# A Helical Minibinder for a GIY-YIG Nuclease Family Protein

The target was a GIY-YIG nuclease family protein from Enterobacterales, or possibly one domain of it. Its binding site was largely helical and mixed hydrophobic side chains with polar and charged ones.

Target sequence: MNNFVEITSRIGRMYQDFLISGKGSGDIIEEIDKLSAELRRNGCVNSIFFETLLKQGFMFDMINYNKVAPSASQKSYVYVLHAEDSGLTKIGFSRRVNKRISEISRMSGGKLNLIAKIPADRELETKLHQKYYNYRSHGEWFSLNRCHLKELKEIPGNELK

Starting binder sequence: SEREIIEKRLEEVRKRKRFLQRQLFGMKERGDPPMNIAFQEWLIGIRDRAEKELERKLRELSQ

The two are predicted to dock like this:
């Protein structure tokens, strides 16, 4: 399949360039989505498996490159909270995750479960908000299913796994 | 500095390459599907090329 070969070659080059420069991460996710769609159109039974592996590996690289960014002497995190009362999931960014959770808990009064805490900059938060855009309920809260929560828990660098 | 950033990227690329290579060795011993092995080799190839380019950049900075 020529289109498959073309897409994989493009992803490989973009991924290589990202590893060298630290830039272009958003474009890679879009190309991975194109690959997944092409595999599904051609009936590839392993398309979800390969997409997941590629996205997880890329997310791991992106998180590690954020750690080596020279601008931050202070750690920052993308965190994922599940609210038991609403069933909604918040994807947020904070340098002080425990303090932020306490603030949210006081405002809502409901039980909050921290299911992921990933060293990252704000770019990861933005990309996750874009990925789950269609499941947004309000603000930074999303109506995510069990499979989505598993994807978030499995992001490389998650300190809670 | 530019040198320090490139050195850190090179170390991270090498670390990930070694991890993927260890996984590949195990996949071949288990007899994993050829498609999965080919995919793993593709991922290693990306790191191999990035490693060589990062090494080239460091040599340029030494001049």
């Amino acid at each position: 399949m020529n289109n498959f070969v073309e897409i994989t070659s493009r992803i490989g080059r973009m991924y290589q360039d990202f590893l060298i420069s630290g830039k272009g991460s958003g474009d890679i996710i879009e190309e991975i989505d194109k690959l997944s769609a092409e595999l599904r159109r051609n009936g590839c039974v392993n398309s979800i498996f390969f997409e997941t592996l590629l996205k997880q590996g890329f997310m791991f690289d992106m998180i590690n490159y954020n750690k080596v960014a020279p601008s931050a002497s202070q750690k920052s995190y993308v965190y994922v909270l599940h609210a038991e009362d609403s069933g909604l999931t918040k994807i947020g960014f904070s340098r002080r995750v425990n303090k932020r959770i306490s603030e949210i808990s006081r405002m809502s009064g409901g039980k909050l479960n921290l299911i992921a805490k990933i060293p990252a900059d704000r770019e990861l938060e933005t990309k996750l908000h874009q990925k789950y855009y269609n499941y947004r309920s309000h603000g930074e809260w999303f109506s995510l299913n069990r499979c989505h929560l598993k994807e978030l828990k499995e992001i490389p660098g998650n300190e809670l796994k | 500095s530019e040198r320090e950033i490139i050195e850190k990227r090179l170390e991270e690329v090498r670390k990930r390459k070694r991890f993927l290579q260890r996984q590949l060795f195990g996949m071949k011993e288990r007899g994993d599907p050829p498609m999965n092995i080919a995919f793993q080799e593709w991922l290693i190839g990306i790191r191999d090329r990035a490693e060589k380019e990062l090494e080239r950049k460091l040599r340029e900075l030494s001049q």

The 63-residue binder met the site with two helices. Helix 1 lay against target Ser21, Phe60, Tyr65 and Val68, while helix 2 ran from target Phe50 and Leu54 past Gly12 and Tyr15 to Ile20.

All structures and binding outcomes described here were predicted by computer, not measured. Each trial edited the best binder so far, called the template.

## Helix 2 along the target's Thr8–Ser21 stretch

Trial 1 made R16G/I46K. Binder Arg16, in helix 1, had rested against target Phe60, and binder Ile46, in helix 2, against target Gly12, Tyr15 and Gln16. Predicted binding strength was far lower than for the template. No reliable bound arrangement emerged. Glycine may have loosened helix 1, or lysine may have brought charge into a snug contact.

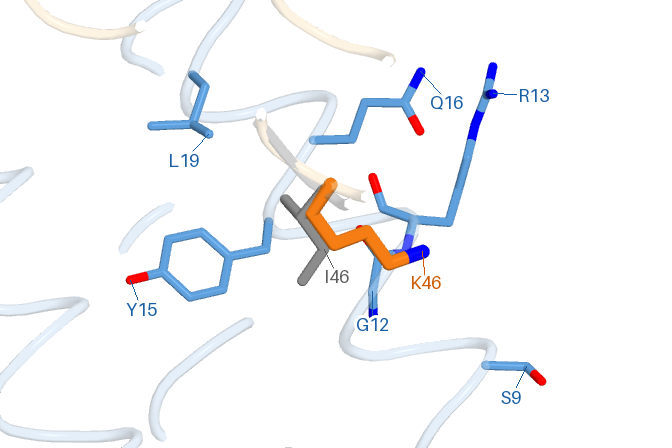
I46K is overlaid on the template's pose near target Gly12, Tyr15 and Gln16, with the old side chain gray, the new one orange and target residues blue. Dashes in these pictures mark polar contacts in a single prediction; the text goes by what most predictions agree on, which may be fewer bonds.

Trial 2, I5L/I46H, changed the same Ile46 together with binder Ile5, a helix 1 residue without a consistent target partner. The modelled complex appeared much less stable than the template's, and the binder could not be placed with confidence. Both polar replacements of Ile46 had accompanied large losses, suggesting a need for hydrophobic packing, although neither was tested alone.

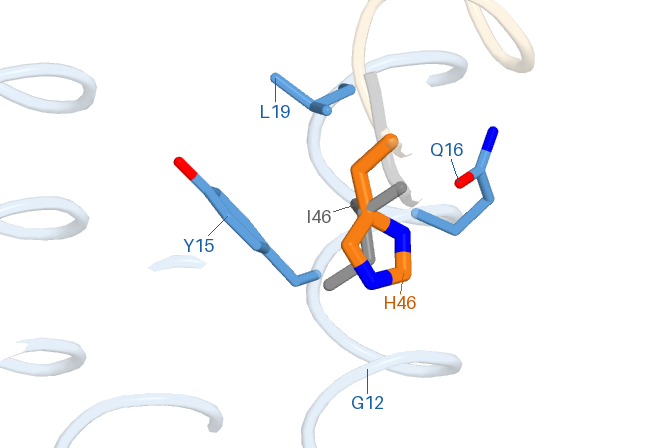
I46H is shown beside target Gly12, Tyr15, Gln16 and Leu19.

Trial 3 made L43F in helix 2, where the leucine had only grazed target Leu54. Set against the template, the variant was predicted to be a roughly equivalent binder. The ring reached target Tyr15 and Gly57, but binder Trp42 lost target Ile11, perhaps offsetting the gain. The edit was not kept.

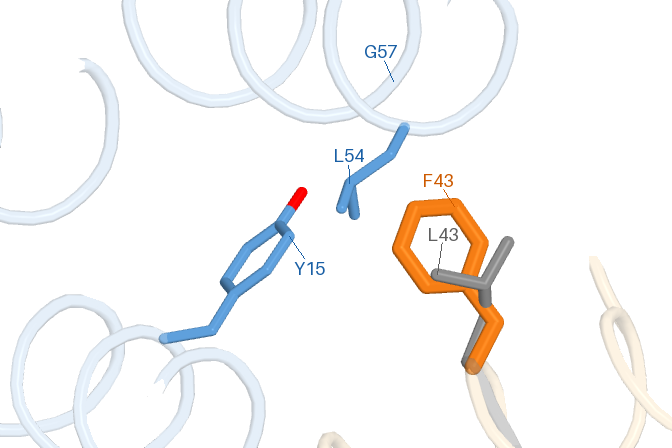
L43F is shown near target Tyr15, Leu54 and Gly57, with the old binder overlaid on the new pose.

Trial 4 made L54Y farther along helix 2, at a leucine touching target Ile20. The computed interaction remained about as strong as the template's. Tyrosine kept that contact, added target Leu19 and hydrogen-bonded to its backbone. Meanwhile, binder Arg9 exchanged its hydrogen bonds to the target backbone for one to target Tyr65, so gains and losses may have cancelled. The template stayed unchanged.

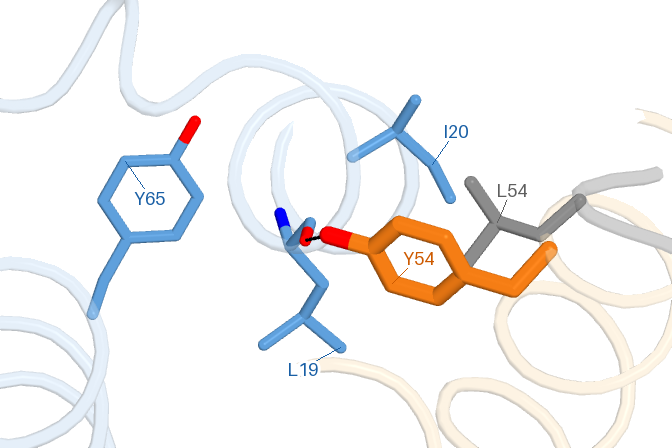
L54Y is shown with target Leu19, Ile20 and Tyr65.

## Contacts around binder Arg9 and Trp42

Trial 5 made R9K/K57T. Binder Arg9 had hydrogen-bonded to the backbone of target Ile20 and Ser21 and leaned on target Tyr65, while binder Lys57 had touched target Ile20. In short, the prediction was worse binding. Lys9 kept the bond to target Ile20 but not Ser21, and Thr57 made no lasting contact. Either loss could have mattered, and lysine spans neighbouring backbone carbonyls less readily than arginine.

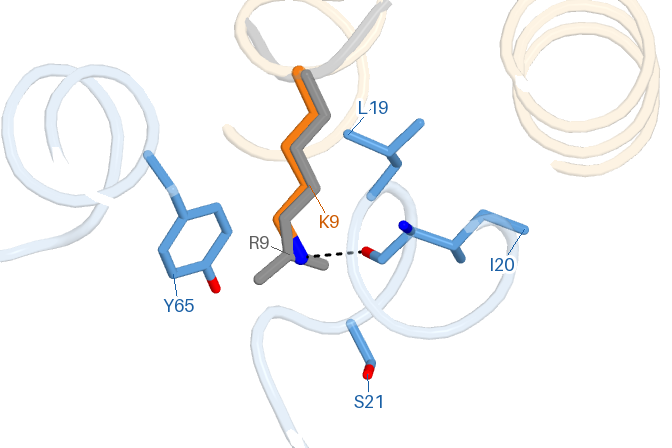
R9K is shown near target Ile20, Ser21 and Tyr65, with the old binder overlaid on the new pose.

Trial 6 made W42L, replacing a helix 2 tryptophan that covered target Thr8, Ile11, Gly12 and Leu54. Predicted binding strength fell below the template's. Leucine found no stable partner, probably because it was too small to bridge the two target helices as the indole ring had.

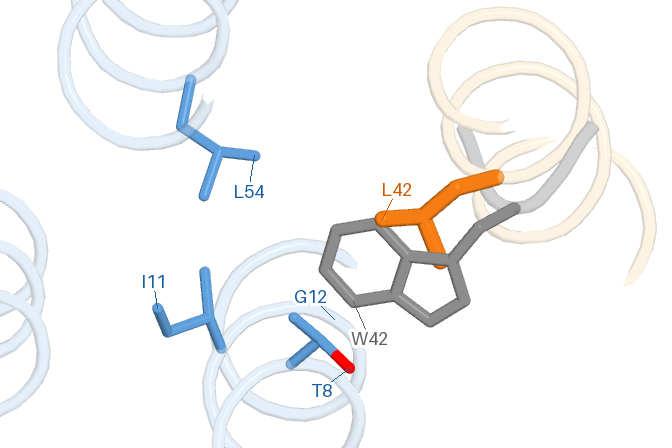
W42L is shown with target Thr8, Ile11, Gly12 and Leu54.

Trial 7, K8I/R9A, changed binder Lys8, which touched target Val68, along with the backbone-binding Arg9. Carrying both edits, the modelled complex appeared far less stable than the template's. It gave no dependable geometry to inspect, although alanine could not have supplied arginine's side-chain hydrogen bonds.

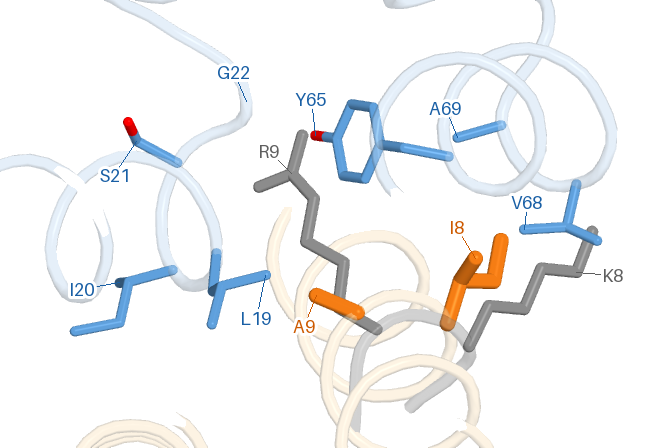
K8I/R9A is shown near target Ile20, Ser21, Tyr65 and Val68.

Trial 8 made K8V alone, at the same contact with target Val68. The variant was predicted to bind about as well as the template and was not adopted. Valine preserved the contact, and binder Val13 gained one with target Leu19. The charge at position 8 therefore seemed dispensable, pointing tentatively to R9A as the cause of the preceding loss.

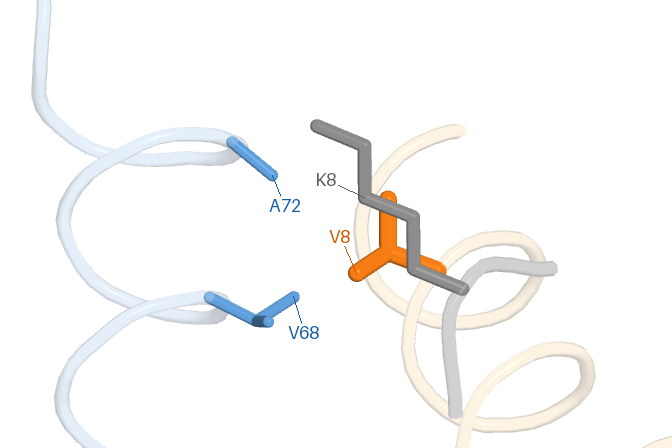
K8V is shown beside target Val68 and Ala72.

Trial 9, R9V/W42K, replaced both the arginine at target Ile20 and Ser21 and the tryptophan over target Gly12. The predicted interaction was severely undermined, and no trustworthy placement was found. This agreed with the earlier results at both positions but did not separate their contributions. The starting design remained the template.

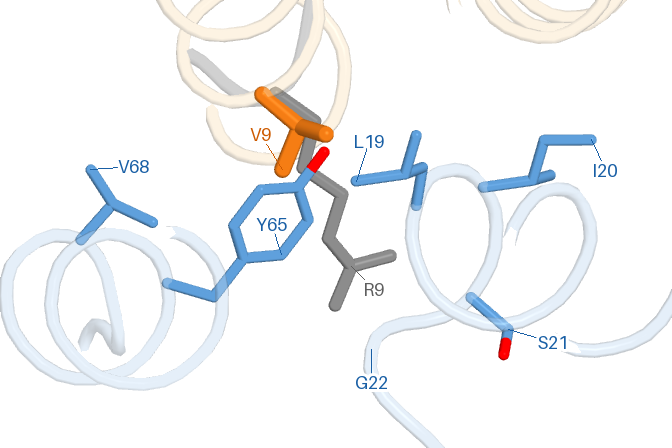
R9V is overlaid on the template's pose near target Ile20, Ser21 and Tyr65.

## The surface around target Tyr15, Asp61 and Tyr65

Trial 10 made R47F in helix 2. The arginine had contacted target Tyr15 and Leu19, hydrogen-bonded to that tyrosine and formed a salt bridge with target Asp61. The prediction was better binding, and the variant became the template. Phenylalanine packed against all three residues, while binder Arg16 took up a salt bridge with target Asp61 and binder Val13 reached target Leu19. The ring probably suited this partly hydrophobic patch, with a nearby arginine still available to satisfy the acid.

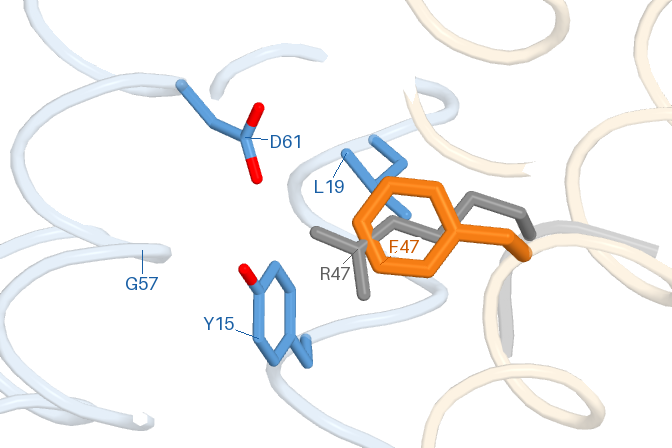
R47F is shown with target Tyr15, Leu19, Gly57 and Asp61.

Trial 11, F47I/R49A, replaced that ring and binder Arg49, which had hydrogen-bonded to target Gln16. Computed binding strength was much lower than for the template. Ile47 only brushed target Leu19, Ala49 touched target Gln16 without the bond, and binder Trp42 lost target Gly12 and Leu54. Either shortened side chain may have unsettled helix 2.

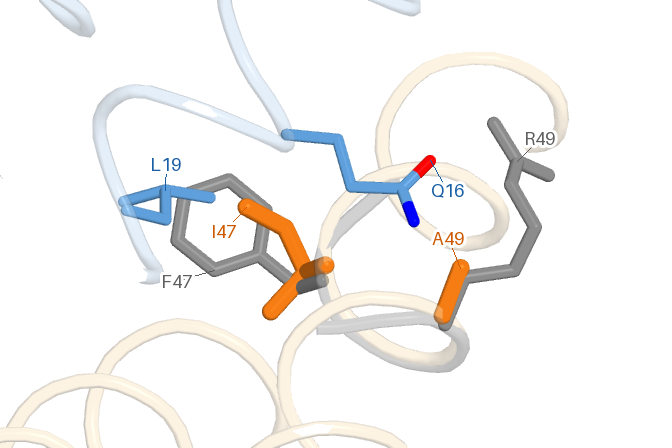
F47I/R49A is shown near target Gln16 and Leu19, with the old binder overlaid on the new pose.

Trial 12 made E12L/D32S. Binder Glu12, in helix 1, had scarcely reached target Asn64 and Tyr65, and Asp32, in the binder's loop, had no regular target contact. The modelled complex appeared more stable than the template's, and both edits were carried forward. Leu12 settled against target Asn64, Tyr65 and Val68, whereas Ser32 stayed unengaged. Binder Arg16 gained a hydrogen bond to target Tyr15, though binder Trp42 lost target Gly12. Leucine's nonpolar packing offered a plausible explanation, but a contribution from the loop could not be excluded.

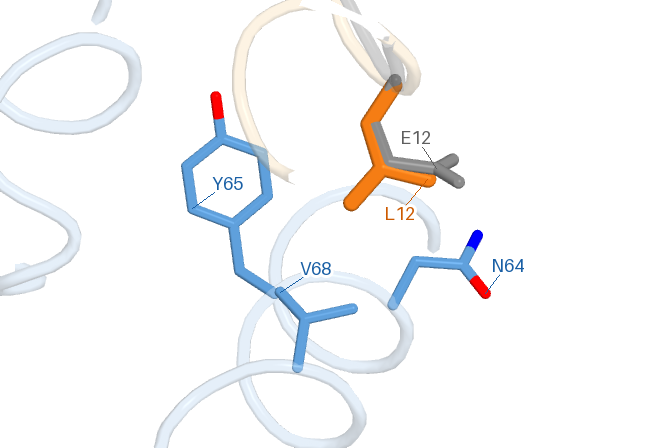
E12L is shown with target Asn64, Tyr65 and Val68.

Trial 13, L12G/F47V, changed that leucine and the ring lying against target Tyr15, Leu19 and Asp61. Set against the template, the variant was predicted to be a far weaker binder. Gly12 made no persistent contact, and Val47 retained only target Leu19. Distant contacts shifted too, with binder Asn36 losing a hydrogen bond to target Asn46. Removing bulk from both helices probably left the interface underfilled.

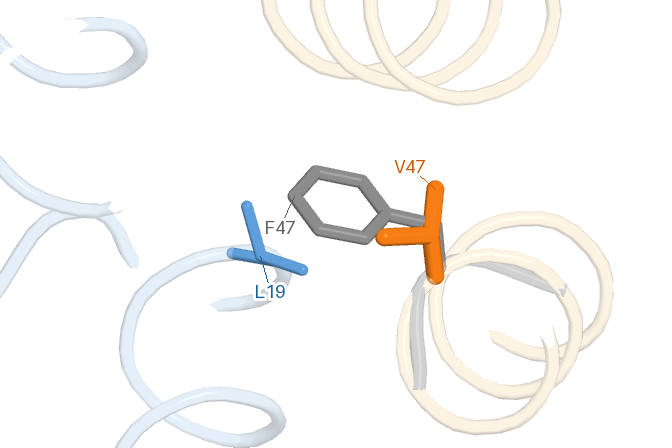
F47V is shown beside target Leu19, with the old binder overlaid on the new pose.

Trial 14 made R16A/A50I. Binder Arg16 had engaged target Tyr15, Phe60 and Asp61, and binder Ala50, in helix 2, had touched target Leu19. Once these edits were made, the computed interaction was greatly weakened. The binder's position became uncertain, so the cause could have been the missing salt bridge, crowding by isoleucine, or both.

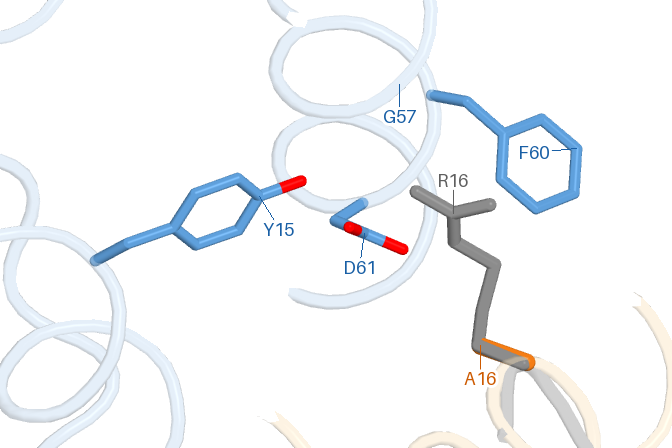
R16A is overlaid on the template's pose near target Tyr15, Phe60 and Asp61.

Trial 15 made L43F again, in a template whose Leu43 now rested on target Leu53. The prediction was better binding, and the edit was kept. Phe43 contacted target Tyr15, Leu53 and Leu54. Binder Trp42 regained target Gly12 and binder Met27 reached target Phe49, although binder Arg16 lost its bond to target Tyr15. The same edit had been neutral in trial 3, so its value depended on the surrounding sequence. Binder Phe47, one helical turn away, may have helped to seat the new ring.

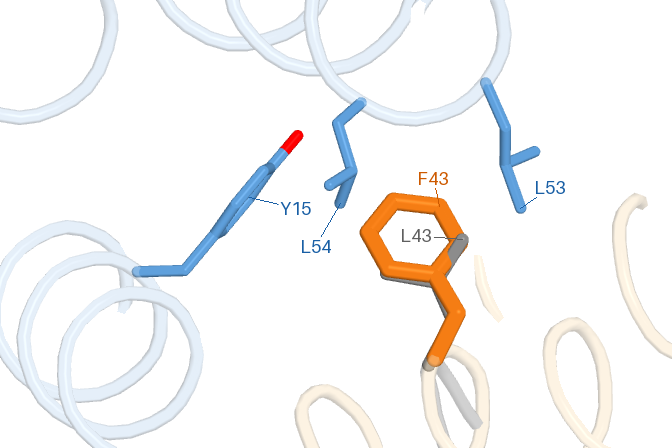
L43F is shown with target Tyr15, Leu53 and Leu54.

Trial 16 made R16Y, at the arginine that lay on target Phe60 and paired with target Asp61. Predicted binding strength was far below the template's. Tyrosine still touched both and hydrogen-bonded to target Asn64, but the salt bridge was gone. Binder Leu12 also lost target Val68, and binder Phe47 lost target Asp61. Together with the glycine and alanine variants, this suggested that position 16 needed positive charge as well as reach.

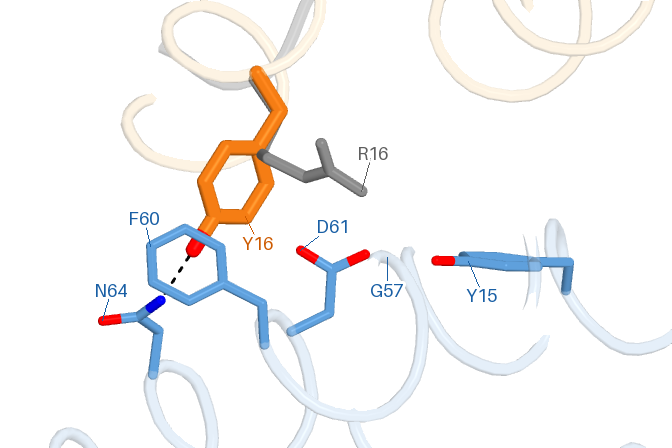
R16Y is shown near target Phe60, Asp61 and Asn64.

## The rim and the adjoining aromatic patch

Trial 17 made M35S/F47Y. Binder Met35, early in helix 2, had touched target Cys44 and Phe50, while binder Phe47 had touched target Tyr15, Leu19 and Asp61. The modelled complex appeared about as stable as the template's, and neither edit was retained. Ser35 hydrogen-bonded to target Asn46, and Tyr47 to target Tyr15 and Asp61. These polar contacts may have balanced the lost packing, or each edit may have been neutral.

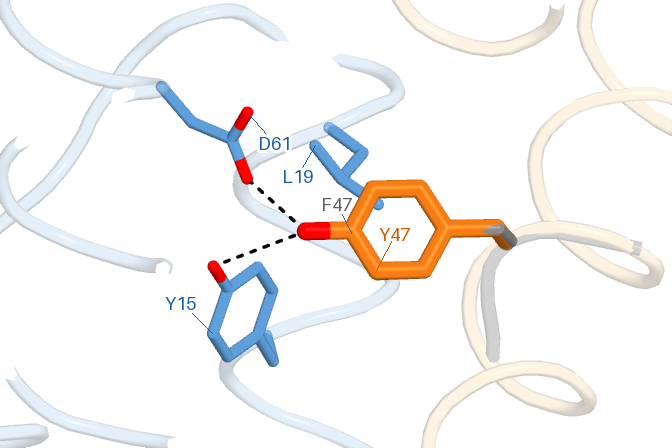
F47Y is shown with target Tyr15, Leu19 and Asp61.

Trial 18 made I5W near the start of helix 1, where isoleucine now touched target Pro70. The variant was predicted to be a comparable binder, and the template stood. Tryptophan spread across target Val68, Ala69 and Pro70, but binder Met35 lost target Cys44 and binder Trp42 lost target Ile11. Extra coverage at one edge was apparently offset elsewhere.

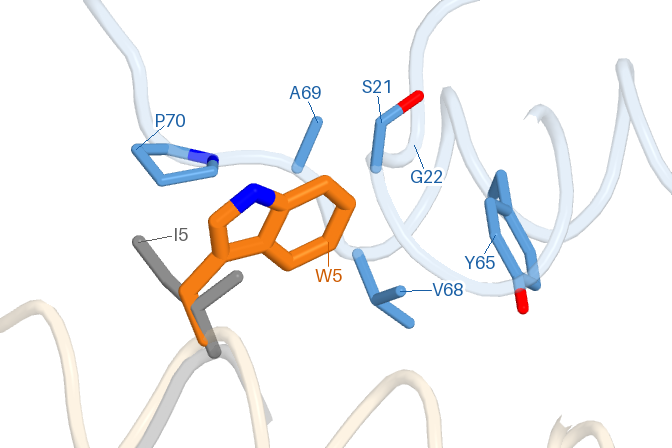
I5W is shown near target Val68, Ala69 and Pro70.

## The interface as a whole

The best design was the variant from trial 15, carrying E12L/D32S/L43F/R47F. Its predicted binding was far better than the starting design's, and its interface was modelled with confidence.

Final binder sequence: SEREIIEKRLELVRKRKRFLQRQLFGMKERGSPPMNIAFQEWFIGIFDRAEKELERKLRELSQ

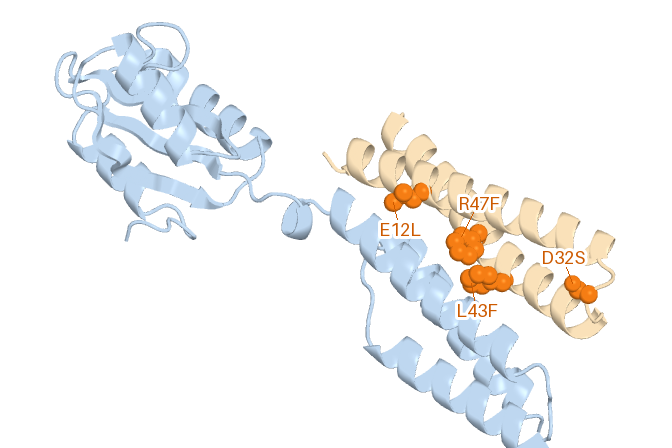
The final complex is shown with the target pale blue, the binder pale orange and side chains that differ from the start as orange spheres.

Against this target, the predictions favoured an aromatic, hydrophobic face on binder helix 2. Trp42 spanned two target helices, while Phe43, Ile46 and Phe47 gathered around target Tyr15, with Phe43 helping only after the other retained edits. On binder helix 1, they favoured Arg9 for the backbone of target Ile20 and Ser21, a nonpolar Leu12 against target Tyr65 and Val68, and Arg16 opposite target Asp61. Single edits supported the choices at binder positions 16, 42, 43 and 47, whereas the evidence for 9, 12 and 46 came from paired edits. Binder positions 5, 8, 35 and 54 tolerated substitutions without clear benefit.

The predictions argued against replacing binder Arg16 or shrinking Trp42. Less directly, they disfavoured replacing Arg9, placing a polar residue at 46, or using a small branched side chain at 47. Added hydrogen bonds or bulk did not reliably improve predicted binding when existing contacts were given up in exchange.